Student: The target is BolA, a bacterial DNA-binding transcriptional regulator. Where on it does this nanobody sit?

Target sequence: MIKDKIEEKLKTEISSRFVEVINESPNHNVPDGAESHFKVTVVSDEFENLRPVQRHQLIYKVLSDEMKLIHAIAIHPFTKTEWESNNQSSSDSPDCLGGSS

Starting nanobody: DVQLVESGGGLVQAGGSLRLSCAASGFTSSNALMYWGRQAPGKGREWVSGIDLEEGDIAYASSVKGRFTISRDNAKNTLYLQMNNLKPEDTALYYCARIDYDSDGVEYWGQGTQVTVSS

In silico complex, binder last:
Amino acid sequence: MIKDKIEEKLKTEISSRFVEVINESPNHNVPDGAESHFKVTVVSDEFENLRPVQRHQLIYKVLSDEMKLIHAIAIHPFTKTEWESNNQSSSDSPDCLGGSS
Amino acid sequence: DVQLVESGGGLVQAGGSLRLSCAASGFTSSNALMYWGRQAPGKGREWVSGIDLEEGDIAYASSVKGRFTISRDNAKNTLYLQMNNLKPEDTALYYCARIDYDSDGVEYWGQGTQVTVSS
């Protein structure tokens, strides 16, 4: 599966603390069983000295073979500190059950 | 409806130059990264050059550094790639891409423009 190849390469070729690869193809107008749309989260200390362009460049280099097989990707490259800040933001948003909006 | 449309490809002799354009439409944010990629038959996609539209940071692949120049015209919403001293190994379908950080980092890709460098 393309999902598993992406996950394996990111875990092997980047010194990562966390890798998550989600196949989002069912959420798009694509043929059944397609593996064409992915969301990728990578948490690594290797990103601490890299600007966003360079983080994207690094991930693209790792996934050069898989990129030709897919139609869309969302890449979220975080340092540990950035990842912890993102999780804190998520946990601070209580649901408004019965919100009449 | 977002669109990326590449143009400027063609056939050129080795040592020649081409300038690619990527016209972007339907995007509402300047918090984005744009880049050029290329794909030759039977090969993976190669990242060529990118620019952060807000901060202006630029990066190049080592295979093109010193020969290719990325630039932009914000008024025209257009990304450029000036390609000098072209080599047969630069032959590929060249496409532009845009990552909108305000839209969960989703990448949009154009259809590409063919560049063929004859020896």
């Amino acid at each position: 599966m393309i999902k598993d190849k992406i996950e394996e390469k990111l875990k092997t070729e980047i010194s990562s603390r966390f890798v998550e690869v989600i196949n989002e193809s069912p959420n798009h107008n694509v043929p059944d069983g397609a593996e064409s749309h992915f969301k990728v989260t990578v948490v690594s200390d290797e990103f601490e000295n890299l600007r966003p362009v360079q983080r994207h460049q690094l991930i693209y280099k790792v996934l050069s073979d898989e990129m030709k097989l897919i139609h869309a990707i969302a890449i979220h490259p975080f340092t540990k500190t950035e990842w912890e800040s993102n999780n804190q933001s998520s946990s601070d948003s209580p649901d408004c059950l019965g919100g009449s909006s | 409806d977002v669109q990326l449309v590449e143009s400027g490809g063609g056939l050129v002799q080795a040592g020649g130059s081409l300038r690619l354009s990527c016209a972007a439409s339907g995007f509402t944010s300047s918090n984005a990264l744009m880049y050029w990629g290329r794909q030759a038959p039977g090969k993976g996609r190669e990242w060529v050059s990118g620019i952060d539209l807000e901060e202006g940071d630029i990066a190049y692949a080592s295979s093109v550094k010193g020969r290719f120049t990325i630039s932009r015209d914000n008024a025209k919403n257009t990304l450029y790639l000036q390609m000098n001293n072209l080599k047969p190994e630069d032959t590929a379908l060249y496409y532009c891409a845009r990552i909108d950080y305000d839209s969960d980092g989703v990448e949009y890709w154009g259809q590409g423009t063919q560049v063929t460098v004859s020896s």

Tutor: It covers a helical surface carrying the target's V53, H56, Y60 and M67, the nearby loop residue R51, and strands carrying K39 and A72 through H76. Numbering is sequential along each chain, not an antibody scheme. All structures and binding effects here are computed predictions, not experimental findings.

Student: After D104K, does binding to the target go down?

Tutor: Yes, predicted binding goes down. In CDR3, D104 forms a salt bridge with target K39 and a backbone hydrogen bond to target H76. Lysine probably repels K39, although the mutant cannot be placed reliably. The starting design remains the incumbent, the best so far, on which the next mutant is built.

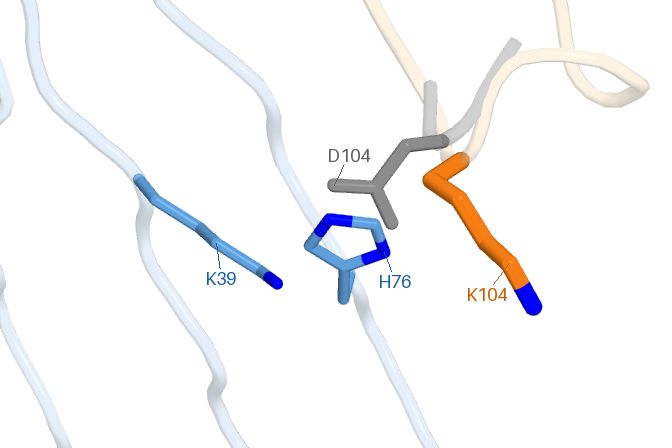
D104K is laid onto the earlier pose near target K39 and H76, with the old side chain gray, the new one orange and target residues blue. These views use one predicted model apiece and draw its polar contacts as dashes; the text goes by what most predictions agree on, which may be fewer bonds.

Student: Would swapping the incumbent for the Y35F, I51E, A59G mutant improve our hit?

Tutor: No, it is predicted to be a lateral move, so the incumbent stays. In CDR1, F35 rests against target Y60 as tyrosine does. In CDR2, position 51 still only grazes target V53, and glycine at 59 gives up most of alanine's contact with it. Binder D57 gains packing and a hydrogen bond to V53's backbone, while binder W109 loses target I73, so gains and losses may cancel.

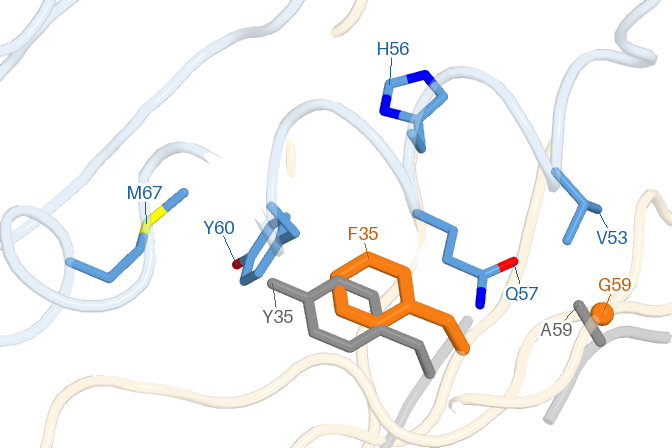
Y35F and A59G are shown with target V53, H56, Q57, Y60 and M67.

Student: Does I99V help or hurt?

Tutor: It helps predicted binding, and this mutant becomes the incumbent. Both side chains at this CDR3 position lie against target H56. Valine is one carbon smaller and may fit more comfortably. The only new interaction is an unfavorable approach of binder D104 to target E24, so the contacts do not explain the gain.

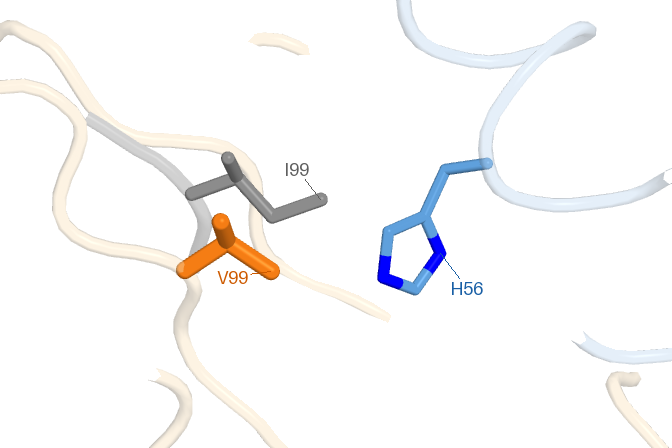
I99V is shown beside target H56.

Student: Do I51S, D57W and D104N together strengthen binding?

Tutor: No, modelled binding gets far weaker, with no dependable placement. I51 only brushes target V53, but the two aspartates form salt bridges, D57 in CDR2 with target R51 and D104 with target K39. Removing both charges is a plausible cause, though no single change can be blamed.

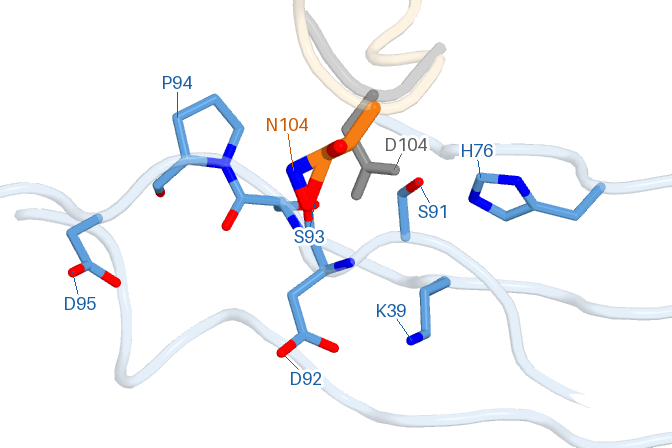
D104N is shown with target K39, H76 and S91 through D95.

Student: Do Y35M and E55W reduce the binder's affinity?

Tutor: Yes, they sharply reduce predicted affinity. Y35 lies against target H56 and Y60, whereas methionine hardly reaches H56. The binder's framework suffers too: R45 loses packing with target Y60 and K68, and Y95 its hydrogen bond to Y60. In CDR2, W55 meets target R51 more fully than glutamate does, but that and small gains elsewhere apparently cannot compensate.

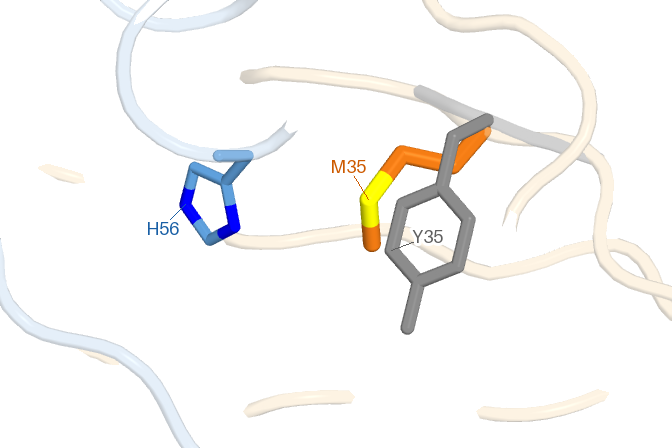
Y35M is shown near target H56, with the old binder laid onto the new pose.

Student: What do N31S and Y35E do to the strength of the complex?

Tutor: They weaken it greatly in the prediction, leaving the binding position uncertain. N31 in CDR1 has no stable target contact, so suspicion falls on Y35E. It puts a charge where a ring meets target H56 and Y60, and burying an unpaired charge is usually costly.

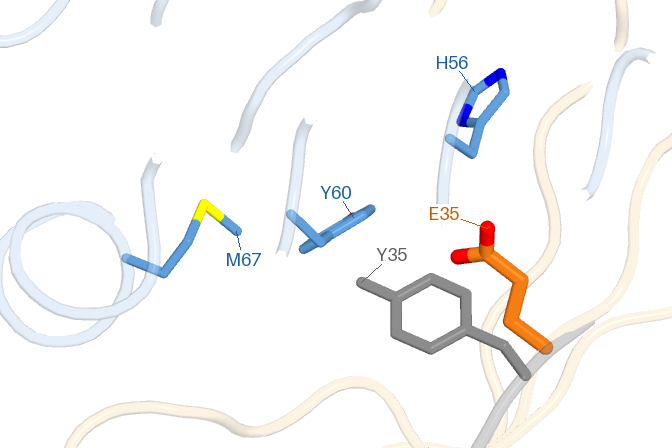
Y35E is shown with target H56, Y60 and M67.

Student: After D52A, does binding go down?

Tutor: No, predicted binding stays level. Neither residue at this CDR2 position keeps a contact with the target. Binder D104 is no longer close to target E24, but with no evident benefit, and the change is not kept.

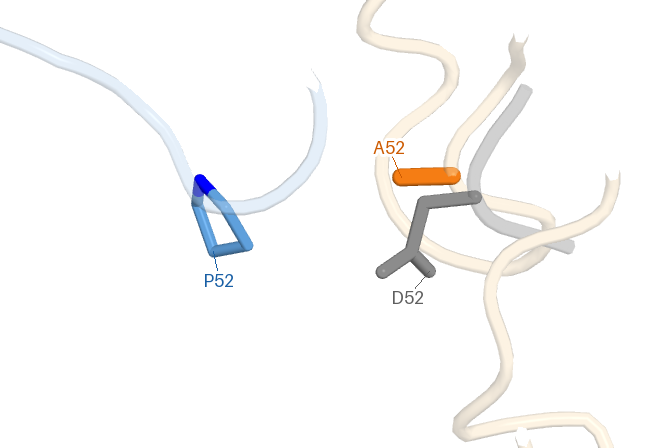
D52A is shown near target P52.

Student: Would the E55H mutant improve on the incumbent?

Tutor: No, the prediction is a sideways step. In the incumbent, E55 only skims target R51, and histidine finds no lasting partner, so little appears to be at stake. The approach of binder D104 to target E24 again disappears. The incumbent stays.

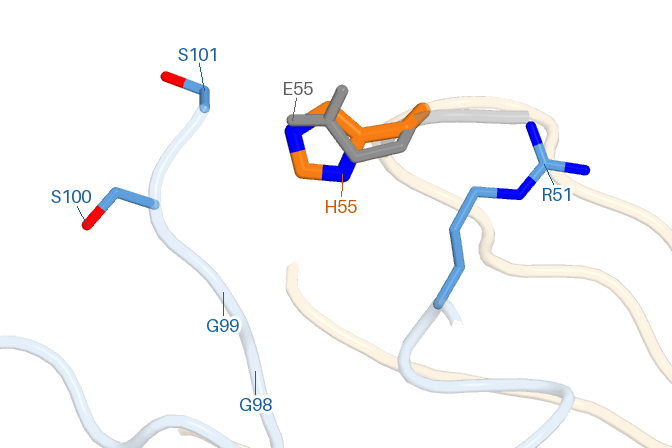
E55H is shown with target R51 and G98 through S101.

Student: Do D52I and E107R help or hurt?

Tutor: Neither, in the model, although the binder shifts. E107 in CDR3 hydrogen bonds to target H56 and pairs backbone to backbone with target I73. Arginine instead bonds to the backbones of target M67 and I70, and the pairing moves to H71. I52 gains contact with target P52, V53 and L97, while binder L33, Y35 and R45 each lose a packing partner. It looks like an even trade, and neither change is kept.

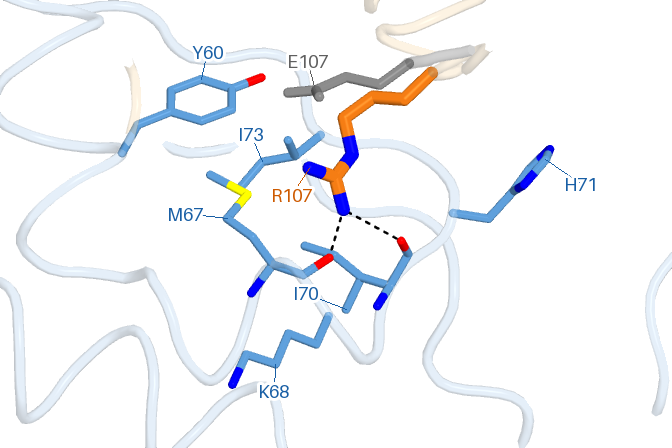
E107R is shown with target M67, I70, H71 and I73, with the old binder laid onto the new pose.

Student: Do L33S and E107M strengthen binding?

Tutor: No, binding is expected to be far weaker, and no reliable arrangement emerges. Small, polar serine is a poor substitute for the CDR1 leucine against target V53, and methionine cannot reproduce glutamate's hydrogen bond to target H56. Either or both could be responsible.

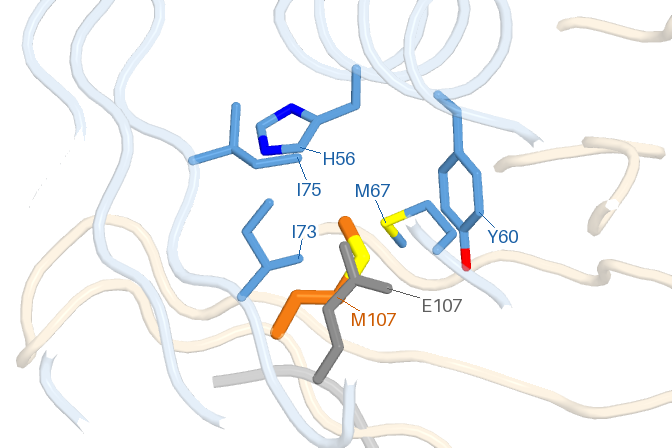
E107M is shown with target H56, Y60, M67, I73 and I75.

Student: Does V99T reduce affinity?

Tutor: Yes, it reduces computed affinity. Threonine has nearly valine's shape, but a hydroxyl replaces a methyl, and contact with target H56 becomes marginal. Binder L33 picks up H56, yet E107 loses its backbone pairing with target I73, and W109 its contact with target I70. Position 99 seems to prefer a nonpolar side chain.

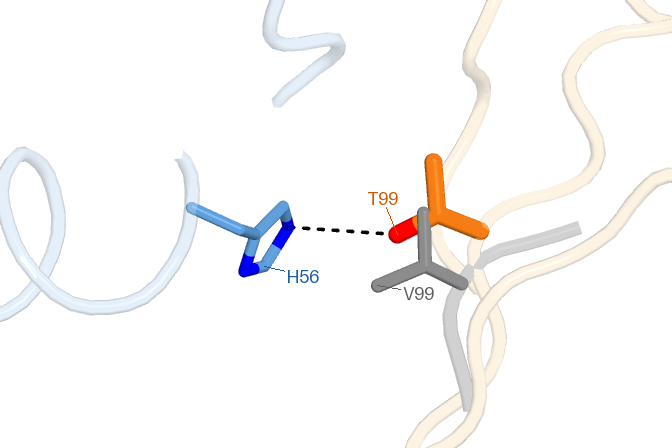
V99T is shown beside target H56.

Student: What does combining E55G with V99T do to the complex?

Tutor: It weakens the modelled complex. Position 55 remains at the fringe of target R51, while T99 again draws away from target H56 and binder E107 loses its pairing with target I73. Binder Y95 also loses its hydrogen bond to target Y60. Since V99T hurts alone, it is the likelier cause.

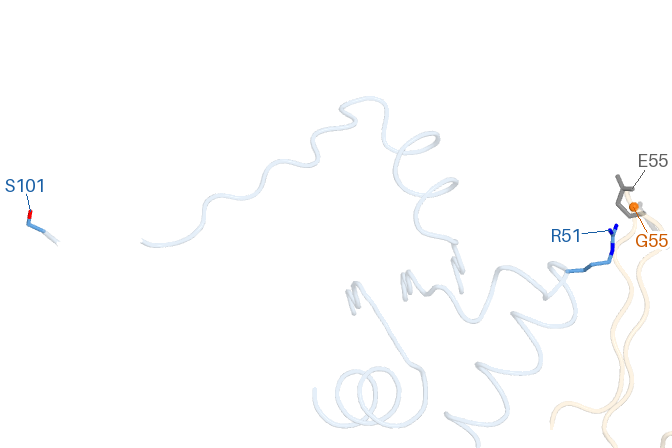
E55G is shown with target R51 and S101.

Student: After E55A, V106I and E107D, does binding go down?

Tutor: No, it is predicted to hold level, and the incumbent stays. A55, like glutamate, only grazes target R51. D107 keeps the hydrogen bonds to target H56 and I73, and I106 in CDR3 settles against target A72, where valine only skims the strand. Binder D104 loses its links to target K39 and H76, but also its proximity to E24, so the effects may balance.

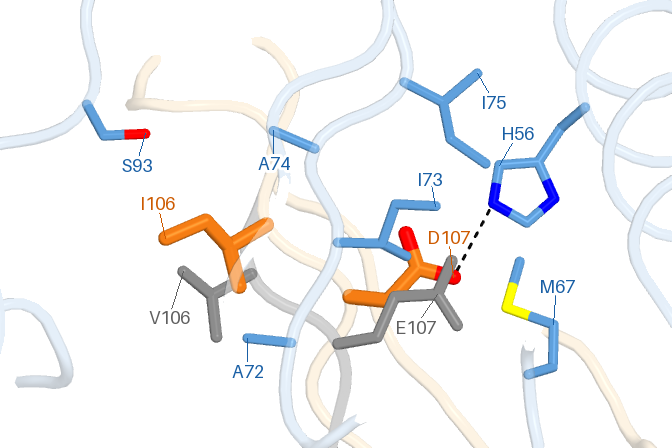
E107D and V106I are shown with target H56, M67 and A72 through I75.

Student: Would trading the incumbent for the E54R, V106I mutant improve our hit?

Tutor: Yes, it is a predicted improvement, and both changes carry forward. Position 54 in CDR2 has no persistent target contact before or after. Isoleucine adds a faint touch on target A72 to valine's light contacts with I73 and A74. Extra nonpolar bulk or the altered charge might help, but the contacts do not settle it.

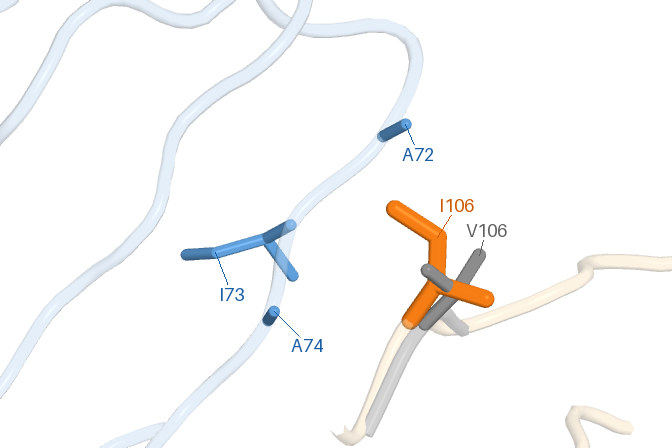
V106I is shown with target A72, I73 and A74.

Student: Do G50L and D104N help or hurt?

Tutor: They hurt predicted binding badly, and the mutant has no trustworthy placement. G50 in CDR2 just touches target V53, so leucine may crowd that spot. Asparagine also removes the charge behind D104's salt bridge to target K39. The two effects cannot be separated here.

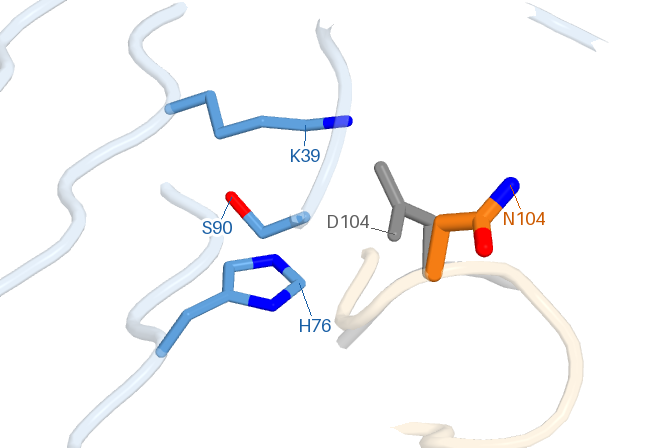
D104N is laid onto the earlier pose near target K39, H76 and S90.

Student: Does L33W strengthen binding?

Tutor: No, computed binding gets much weaker. Leucine rests on target V53, and tryptophan reaches both V53 and H56, while binder Y101 gains target P52. However, binder A59 loses V53 and V99 loses H56. The large ring may be holding its neighbors off the helix.

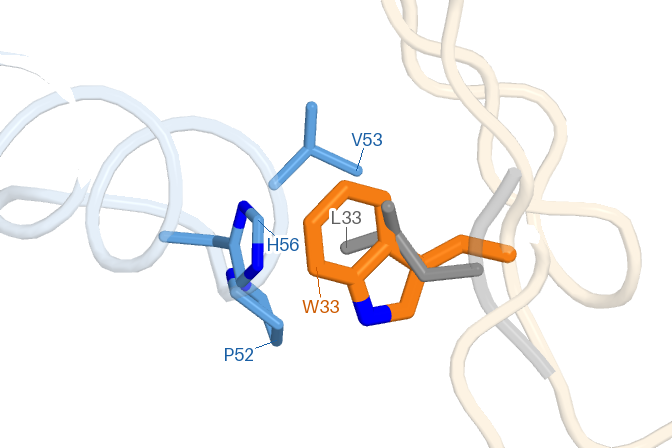
L33W is shown with target P52, V53 and H56.

Student: Do A32D, E55S and I106L reduce affinity?

Tutor: No, they raise predicted affinity, making this mutant the incumbent. Position 32 in CDR1 has no regular target partner either way, S55 drops glutamate's faint contact with target R51, and L106 brushes target A72 through A74 as isoleucine does. Binder V99 even loses its packing against target H56. These contacts leave the gain unexplained.

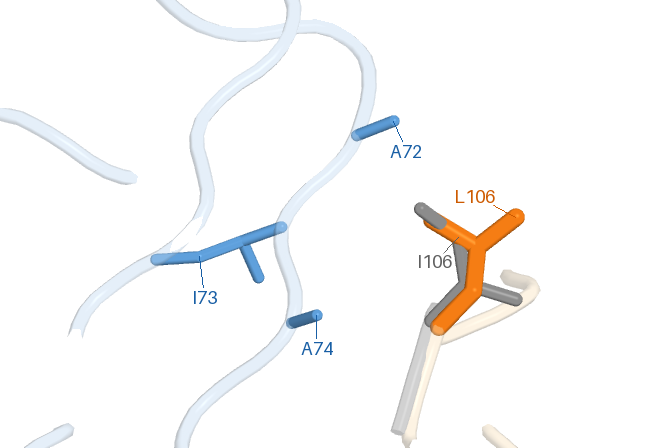
I106L is shown with target A72, I73 and A74.

Student: What do L33Y, D104E and L106I do to the strength of the complex?

Tutor: They are predicted to weaken it severely, with no convincing bound arrangement. Tyrosine puts a large ring where leucine meets target V53 and H56, recalling L33W. Glutamate keeps D104's charge, but its length may disturb the links to target K39 and H76. Isoleucine at 106, beside the target strand, appears in an earlier incumbent, so it is a less likely cause of so large a drop.

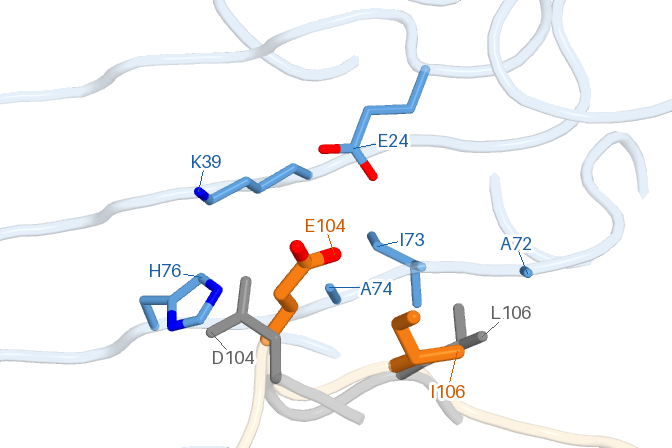
D104E and L106I are shown with target E24, K39, A72 through A74 and H76.

Student: Which design is best overall?

Tutor: The one carrying A32D, E54R, E55S, I99V and V106L relative to the start. It is predicted to bind far better, with a confidently modelled interface.

Its sequence: DVQLVESGGGLVQAGGSLRLSCAASGFTSSNDLMYWGRQAPGKGREWVSGIDLRSGDIAYASSVKGRFTISRDNAKNTLYLQMNNLKPEDTALYYCARVDYDSDGLEYWGQGTQVTVSS

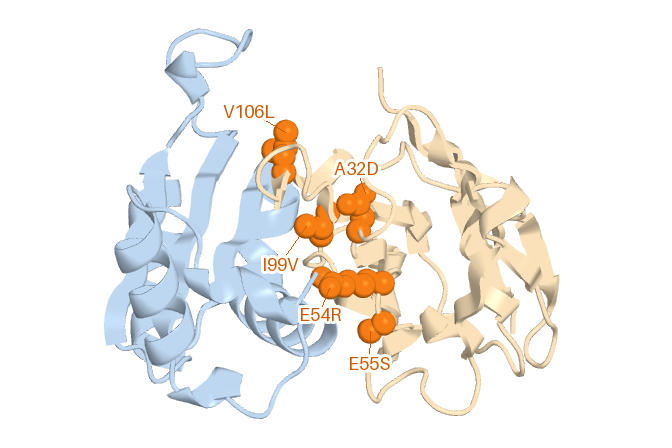
The final complex is shown with the target pale blue, the binder pale orange and side chains that differ from the start as orange spheres.

Student: What does this target want from a binder?

Tutor: The predictions favor nonpolar and aromatic cover for its helical surface. Binder L33, Y35, W47 and A59 lie over target V53, H56 and Y60, while framework R45 and Y95 also hold Y60, and W109 spans target M67 and I70 through I73. Polar links complete the interface: binder D57 with target R51, D104 with K39 and H76, and E107 with H56 and I73.

On the binder, they favor leucine at 33, an aromatic ring at 35, valine over isoleucine or threonine at 99, and aspartates at 57 and 104. Position 106 accepts aliphatic side chains, 52 and 55 are permissive, and 107 tolerates residues that can still hydrogen bond. They disfavor large rings at 33 and a positive charge at 104, and probably bulk at 50 or a charge at 35. Apart from the single changes at 33, 52, 55, 99 and 104, these preferences come from combined changes and are less certain.